An arginine stood out from a helix of the target, long and positively charged among mostly small neighbours, with a strand running close by. The target was a TusA family sulfurtransferase from Alphaproteobacteria, and the binder was a nanobody. All structures and outcomes described here came from computational prediction, and no binding was measured.

Target sequence: MIENSDQQRALLAHQTLDISHESCPMTFVRTRLALDRLPIGQVLLVLLQGAEPIANVPRASASLGHEIVEMALGSDGITRLWIRKSAPR

Starting nanobody: QVQLVESGGGLVQPRGSLRLSCAASGFTLGLGLVSWYRQAPGKEREMVSTIIVRSGSTNYSDSVKGRFTISRDNAKNTVYLHMNSLKPEDTAVYYCNAIAGRWDPWGQGTQVTVSS

Backbone model:
Amino acid sequence: MIENSDQQRALLAHQTLDISHESCPMTFVRTRLALDRLPIGQVLLVLLQGAEPIANVPRASASLGHEIVEMALGSDGITRLWIRKSAPR
Amino acid sequence: QVQLVESGGGLVQPRGSLRLSCAASGFTLGLGLVSWYRQAPGKEREMVSTIIVRSGSTNYSDSVKGRFTISRDNAKNTVYLHMNSLKPEDTAVYYCNAIAGRWDPWGQGTQVTVSS
């Protein structure tokens, strides 16, 4: 059984945020709130849909200083974005 | 130094084609997301296309879907935007943006002009 502490790959996360039914700017507002709560070093998985959030949420998160660890389009049509919480710039 | 360099813009006739290049230096695109944006005079910058470089997954705005193709060449550390069936409405400065870890560099922009 795979648990968060047993897997350090980008495909595991300490928290998951599903904003696949949201539109900008709420997509990033919710992402930022989730990252603010996360301890430094932990990973947030964000579920995204739509061309604009897929481009803009990772860009905005990186501009705040967080690390974009991985992105992948799933067979369900949902794009998965793993963001590691980093110290503020 | 981390840098993106765009090239390939120019003047083209309607229904023509161009290929834009976005070459990275000082970092590797392979873990990142690369997006093309464009900005026409008097308009807001808009997303055109994006590619998740590792997997090759692509997305397009509705305005270019079916006409533009984004692709990668990992050996050259470069992403391309192939633009076909160009229209005067595609006239804009095209910018590439990469997100690689904590870096989010932008290129300087390359002008694409489609004559009317």

Residues were numbered sequentially along each chain, without an antibody numbering scheme. The starting nanobody could not be placed on the target with confidence. Every substitution was made in the binder, on the best design so far.

I99Q, in CDR3, ranked lower than the start. It exchanged a branched hydrocarbon side chain for a polar amide, but neither design had a dependable placement, so contacts could not explain the difference.

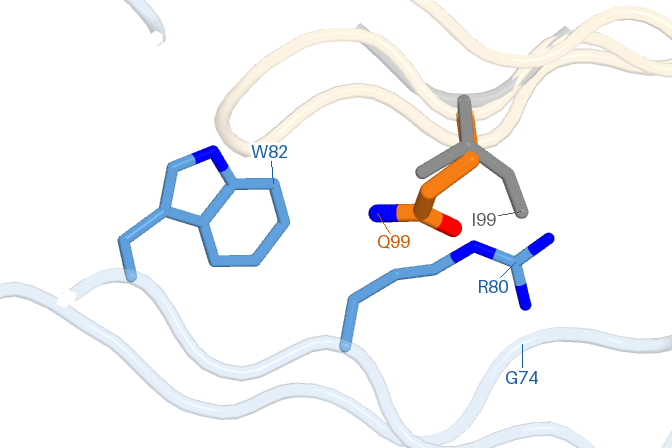
I99Q near the target's Gly74, Arg80 and Trp82, with the earlier binder overlaid on the new pose, the old side chain gray, the new one orange and target residues blue. Throughout, dashed lines are the polar contacts of just the one model drawn; some don't hold up in repeat predictions, and the text doesn't count them.

R102M, also in CDR3, scored below the start. Methionine kept a long, flexible side chain while giving up the positive charge. The binding mode remained uncertain, and the cause of the drop with it.

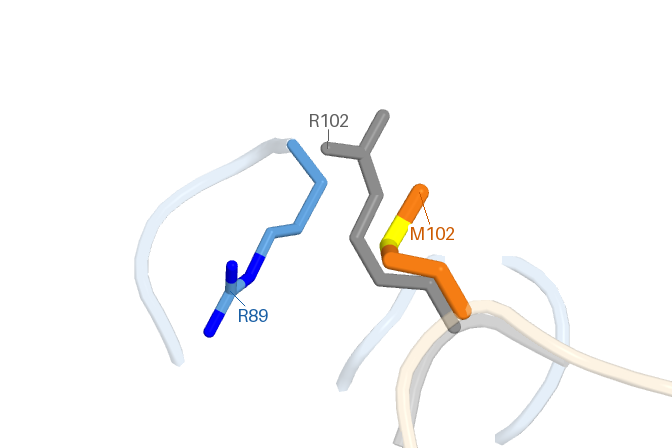
R102M near the target's Arg89, with the earlier binder overlaid on the new pose.

A variant combining L33K in CDR1 with I52L in CDR2 ranked lower. One substitution put a charge in place of a hydrophobic group, and the other moved a branch point. With no reliable complex, their effects could not be separated.

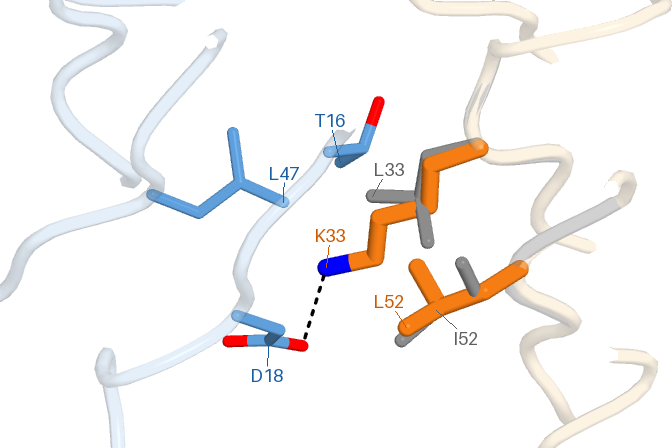
L33K and I52L near the target's Thr16, Asp18 and Leu47, with the earlier binder overlaid on the new pose.

S57R and N59R together scored below the start. Long, positively charged side chains replaced small polar ones in CDR2, and the nanobody still found no clear position on the target.

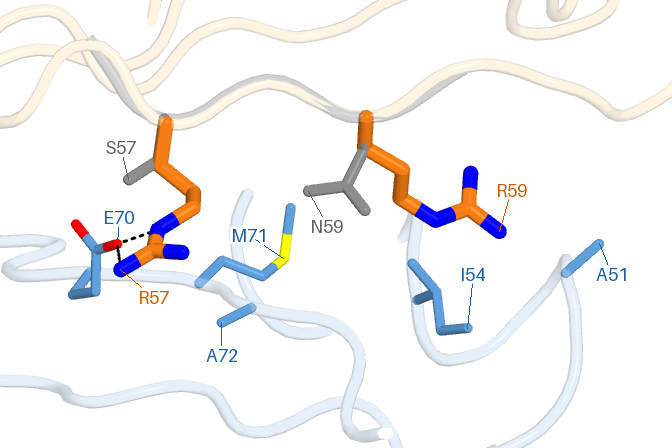
S57R and N59R near the target's Ala51, Ile54 and Glu70 to Ala72, with the earlier binder overlaid on the new pose.

N59F ranked lower on its own. An aromatic ring offered more hydrophobic surface than the binder's asparagine, yet no trustworthy interface formed around it.

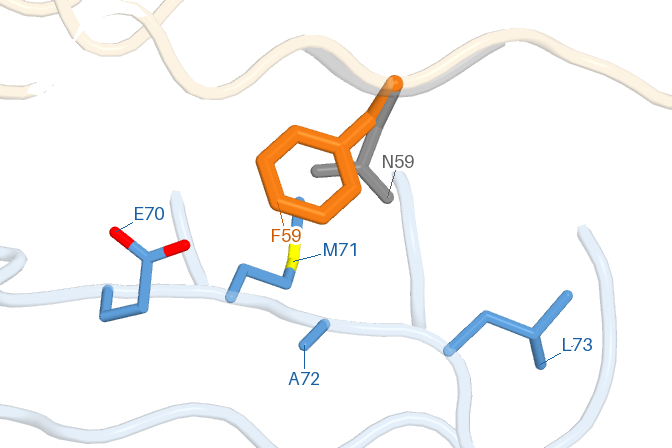
N59F near the target's Glu70 to Leu73, with the earlier binder overlaid on the new pose.

With N59H, the design again scored below the start and its placement stayed unresolved. Neither a hydrophobic ring nor a polar one had improved on the binder's Asn59, for reasons the models did not reveal.

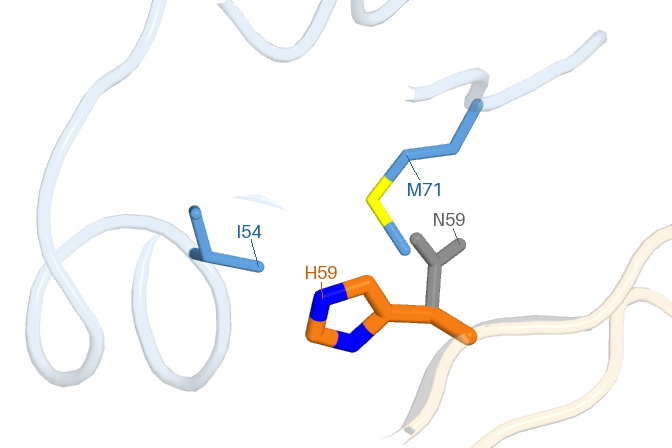
N59H near the target's Ile54 and Met71, with the earlier binder overlaid on the new pose.

D104E, in CDR3, ranked far higher and became the best design so far. The nanobody now had a credible position, with its Glu104 resting against the target's helix at Ala62 and Ser63. Glutamate has the same charge as aspartate and is one methylene longer, so the gain probably came from reach or from the added packing surface.

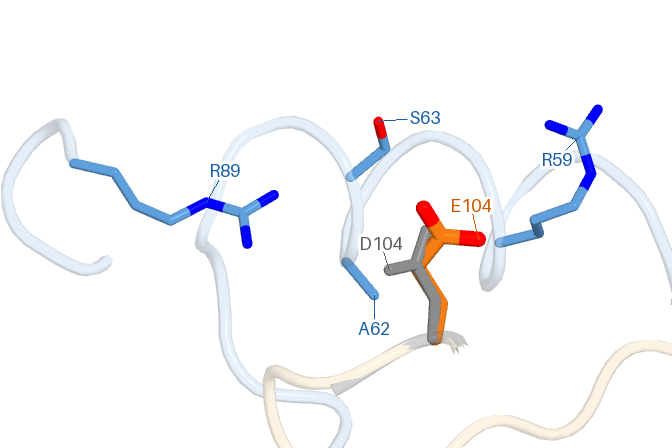
D104E beside the target's Arg59, Ala62, Ser63 and Arg89.

G32I, in CDR1, scored far above the D104E design and was carried forward. The glycine had made no lasting contact, whereas isoleucine lay across the target's strand at Ile68, Val69, Glu70 and Met71. The binder's Arg54 also came to rest against the target's Glu70. A branched hydrocarbon suited this largely hydrophobic stretch, and likely covered surface that glycine had left bare.

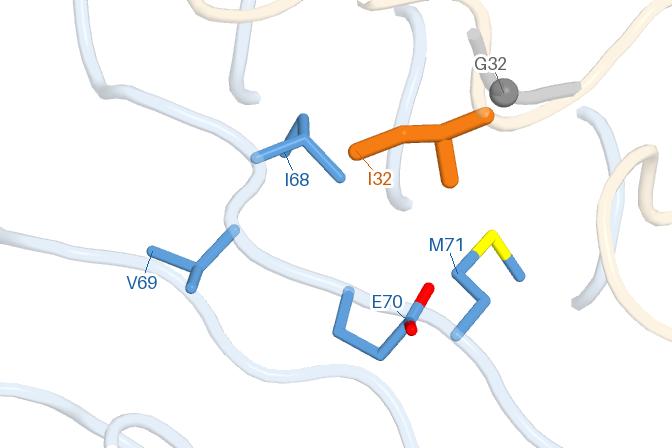
G32I beside the target's Ile68, Val69, Glu70 and Met71.

The pairing of I32D and L33H ranked far lower. The binder's Asp32 lost the isoleucine's hold on the strand. Its His33 kept the leucine's contacts with the target's Pro58 and Met71, reached Ala55, and formed a hydrogen bond to the backbone of Ile54. The binder's Ile99 also gained contact with that proline. These additions did not rescue the variant. Losing the hydrophobic cover at position 32 was the likelier cause, although neither substitution was tested alone.

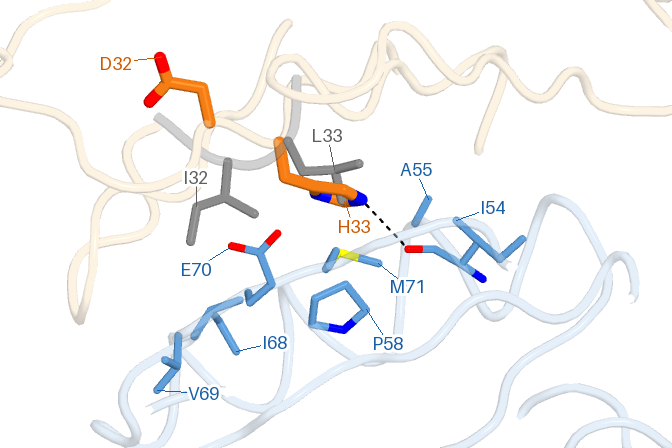
I32D and L33H beside the target's Ile54, Ala55, Pro58 and Ile68 to Met71.

W103S, in CDR3, left the ranking about where it was and was not kept. The tryptophan had leaned on the target's Arg89, while serine only grazed that residue and Ala62. Aromatic rings often pair well with arginine, but this contact with a terminal loop residue seemed to add little.

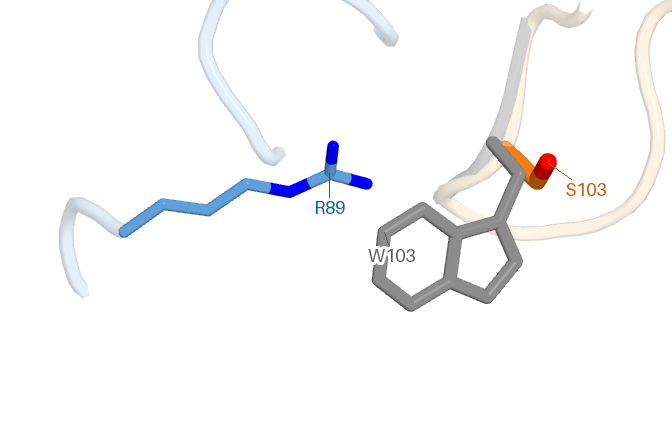
W103S beside the target's Arg89.

L31I in CDR1 with S55D in CDR2 scored above the best design so far, and both were retained. Binder position 31 had no persistent target contact as either leucine or isoleucine. At position 55, where serine had also been unengaged, aspartate made a hydrogen bond to the backbone of the target's Leu73. A carboxylate is a good acceptor for a backbone amide, which made this bond a plausible source of the gain, though an indirect effect of L31I could not be excluded.

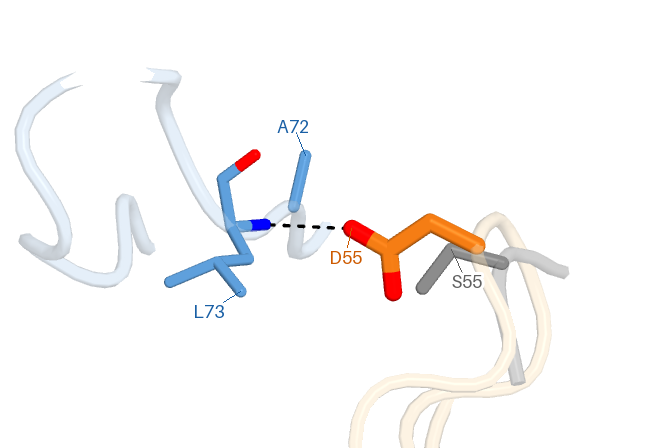
S55D beside the target's Ala72 and Leu73.

I99Y ranked far lower. The binder's isoleucine had sat between the target's helix and strand, touching Arg59 and Ile68. Tyrosine kept those partners, added Pro58 and Ala62, and formed a hydrogen bond to the backbone of Arg59. However, the binder's Asn97 and Glu104 both lost contact with that arginine, and its Trp103 left the target's Arg89. The larger ring apparently gained its own contacts by displacing its neighbours.

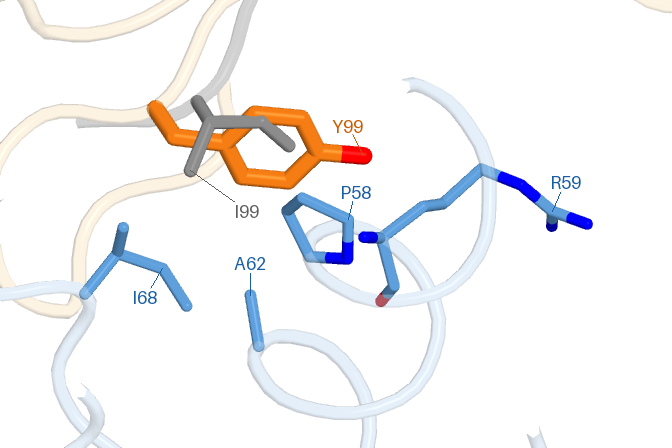
I99Y beside the target's Pro58, Arg59, Ala62 and Ile68.

R54K, in CDR2, scored about level with the best design so far and was not adopted. Lysine preserved both the arginine's contact with the target's Glu70 and the salt bridge to it, so either basic side chain appeared to serve.

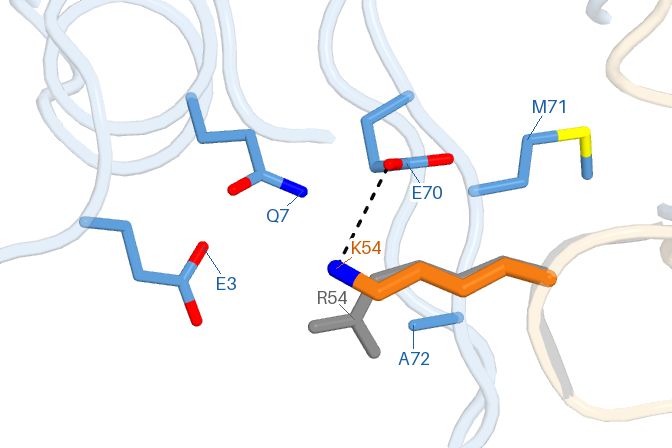
R54K with the target's Glu3, Gln7, Glu70, Met71 and Ala72.

Combining S57T with E104Q made no real difference to the ranking, and neither was kept. The binder's Thr57 touched the target's Leu73 as serine had, and its Arg54 picked up contact with the target's Arg9. Glutamine at binder position 104 lay against the target's Arg59, Ala62 and Ser63, just as glutamate did by this stage. Unless the two substitutions offset each other, length and shape mattered more there than negative charge.

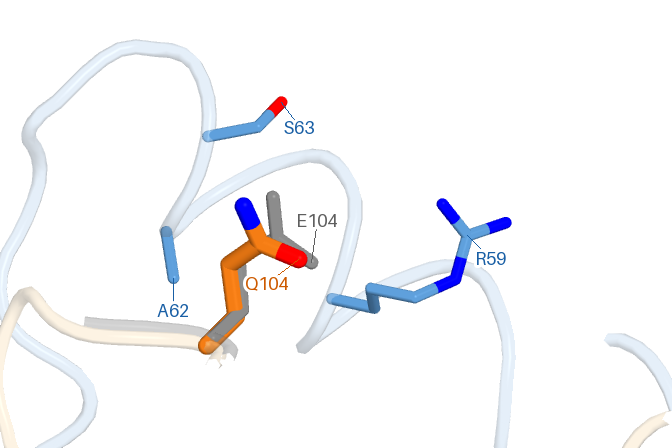
E104Q beside the target's Arg59, Ala62 and Ser63.

W103S, repeated now that L31I and S55D were present, again scored about the same and was set aside. Serine only brushed the target's Ala62 and Arg89, supporting the inference that the tryptophan's contact with Arg89 was dispensable.

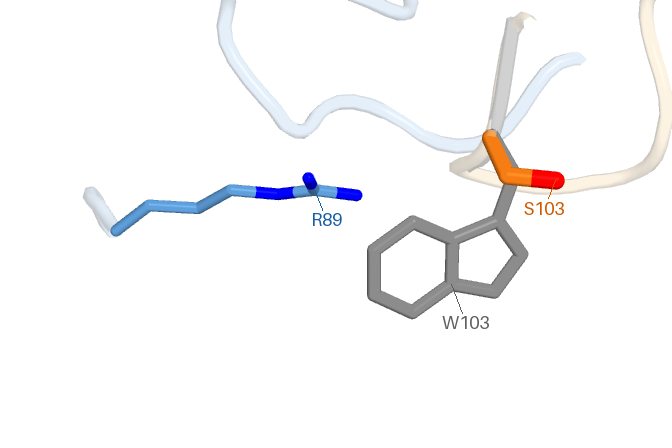
W103S and the target's Arg89.

G101Q together with E104L, both in CDR3, ranked far lower. The binder's Gln101 preserved the glycine's main-chain hydrogen bond with the target's Ile68 and added contact with Glu67. The binder's Leu104, however, came away from the target's Arg59, Ala62 and Ser63, and Trp103 lost its contact too. A branched, nonpolar tip may have fitted that partly polar patch poorly. Replacing glycine could also have strained the loop, and this variant did not distinguish the two explanations.

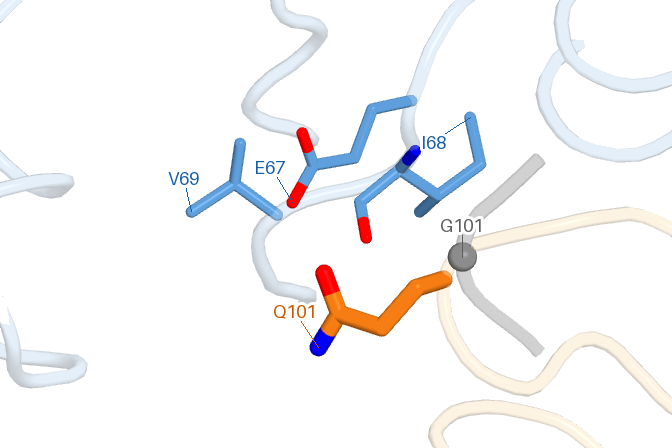
G101Q beside the target's Glu67, Ile68 and Val69.

I99F scored far below the best design so far. Like tyrosine, phenylalanine extended the isoleucine's contacts to the target's Pro58 and Ala62. The binder's Ile52 gained the target's Ala72, but Asn97 parted from the target's Arg59, Trp103 from Arg89, and Glu104 from Ser63. Since the drop recurred without a hydroxyl group, the bulk of the ring was the probable problem in both aromatic variants.

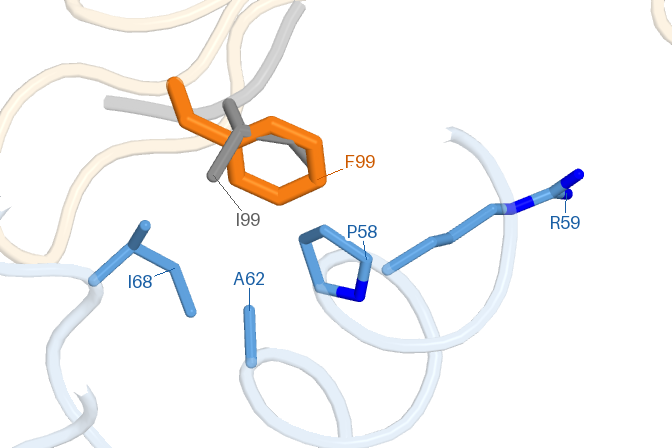
I99F beside the target's Pro58, Arg59, Ala62 and Ile68.

After L33I, the ranking was essentially unchanged, and leucine was retained. Isoleucine kept contact with the target's Met71 and traded Pro58 for Ile54. The binder's Ile32 slipped off the target's Val69, and its Trp103 off Arg89. This hydrophobic patch seemed to accept either isomer with minor rearrangement.

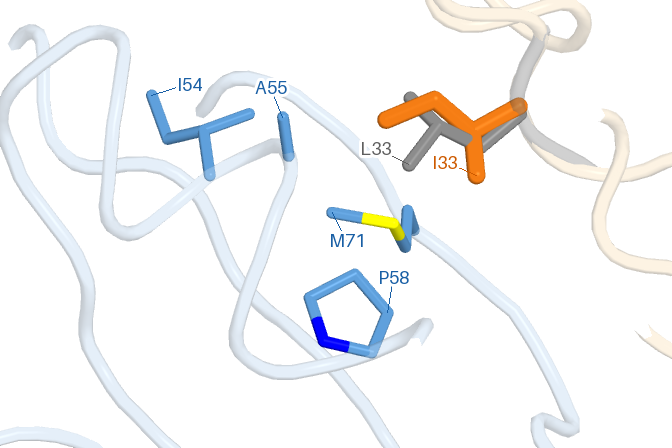
L33I beside the target's Ile54, Ala55, Pro58 and Met71.

R54Y ranked about even with the best design so far and was not taken forward. Tyrosine gave up the salt bridge but still lay against the target's Glu70, while also touching Ala72 and Arg9 and forming a hydrogen bond to the latter. Either the new contacts made up for the ion pair, or the pair had contributed little.

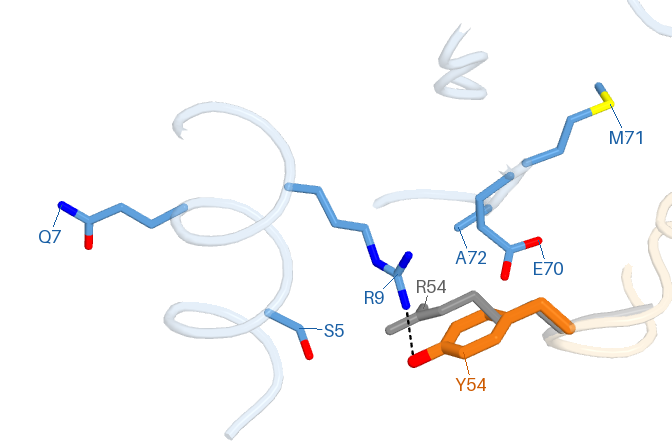
R54Y with the target's Ser5, Gln7, Arg9, Glu70, Met71 and Ala72.

The best design overall carried L31I, G32I, S55D and D104E. It ranked far higher than the start, and its interface was predicted with confidence.

Final nanobody: QVQLVESGGGLVQPRGSLRLSCAASGFTLGIILVSWYRQAPGKEREMVSTIIVRDGSTNYSDSVKGRFTISRDNAKNTVYLHMNSLKPEDTAVYYCNAIAGRWEPWGQGTQVTVSS

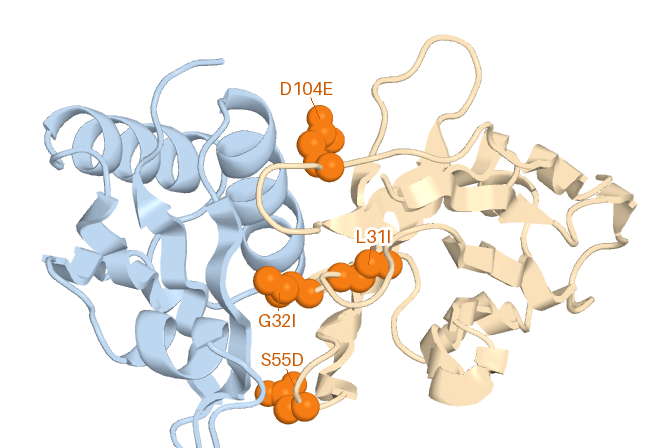
The final complex, with the target pale blue, the binder pale orange and the side chains that differ from the start shown as orange spheres.

The predictions favored a binder that covered the target's helix and the adjacent strand together. On the helix, the target's Arg59 was surrounded by the binder's Tyr37, Asn97, Ile99, Glu104 and Trp106. Framework residues took part directly, with Tyr37 hydrogen bonding to the target's Asn56, Arg59 and the backbone of Ala55, and Met47 covering Ala51, Glu52 and Ala55. Binder position 104 did best with the reach and polar tip of glutamate or, apparently, glutamine. Position 99 did best with a compact hydrophobic side chain such as isoleucine.

On the strand, the predictions favored isoleucine at binder position 32 and leucine or isoleucine at 33, with Ile52 also meeting the target's Met71. Hydrogen bonds to the target's backbone secured both ends, from the binder's Gly101 to Ile68 and from its Asp55 to Leu73. The binder's Arg102 bonded to the loop backbone at the target's Gly65 and Ala87, although its replacement was tested only before a reliable pose existed. Binder position 54 accepted arginine, lysine or tyrosine, and position 103 did not need a large ring.

The predictions argued against aromatic bulk at binder position 99 and, less certainly because they came in pairs, against I32D with L33H and G101Q with E104L. Extra contacts at one residue did not improve predicted binding when they came with a looser hold on the target's Arg59 or on the hydrophobic strand.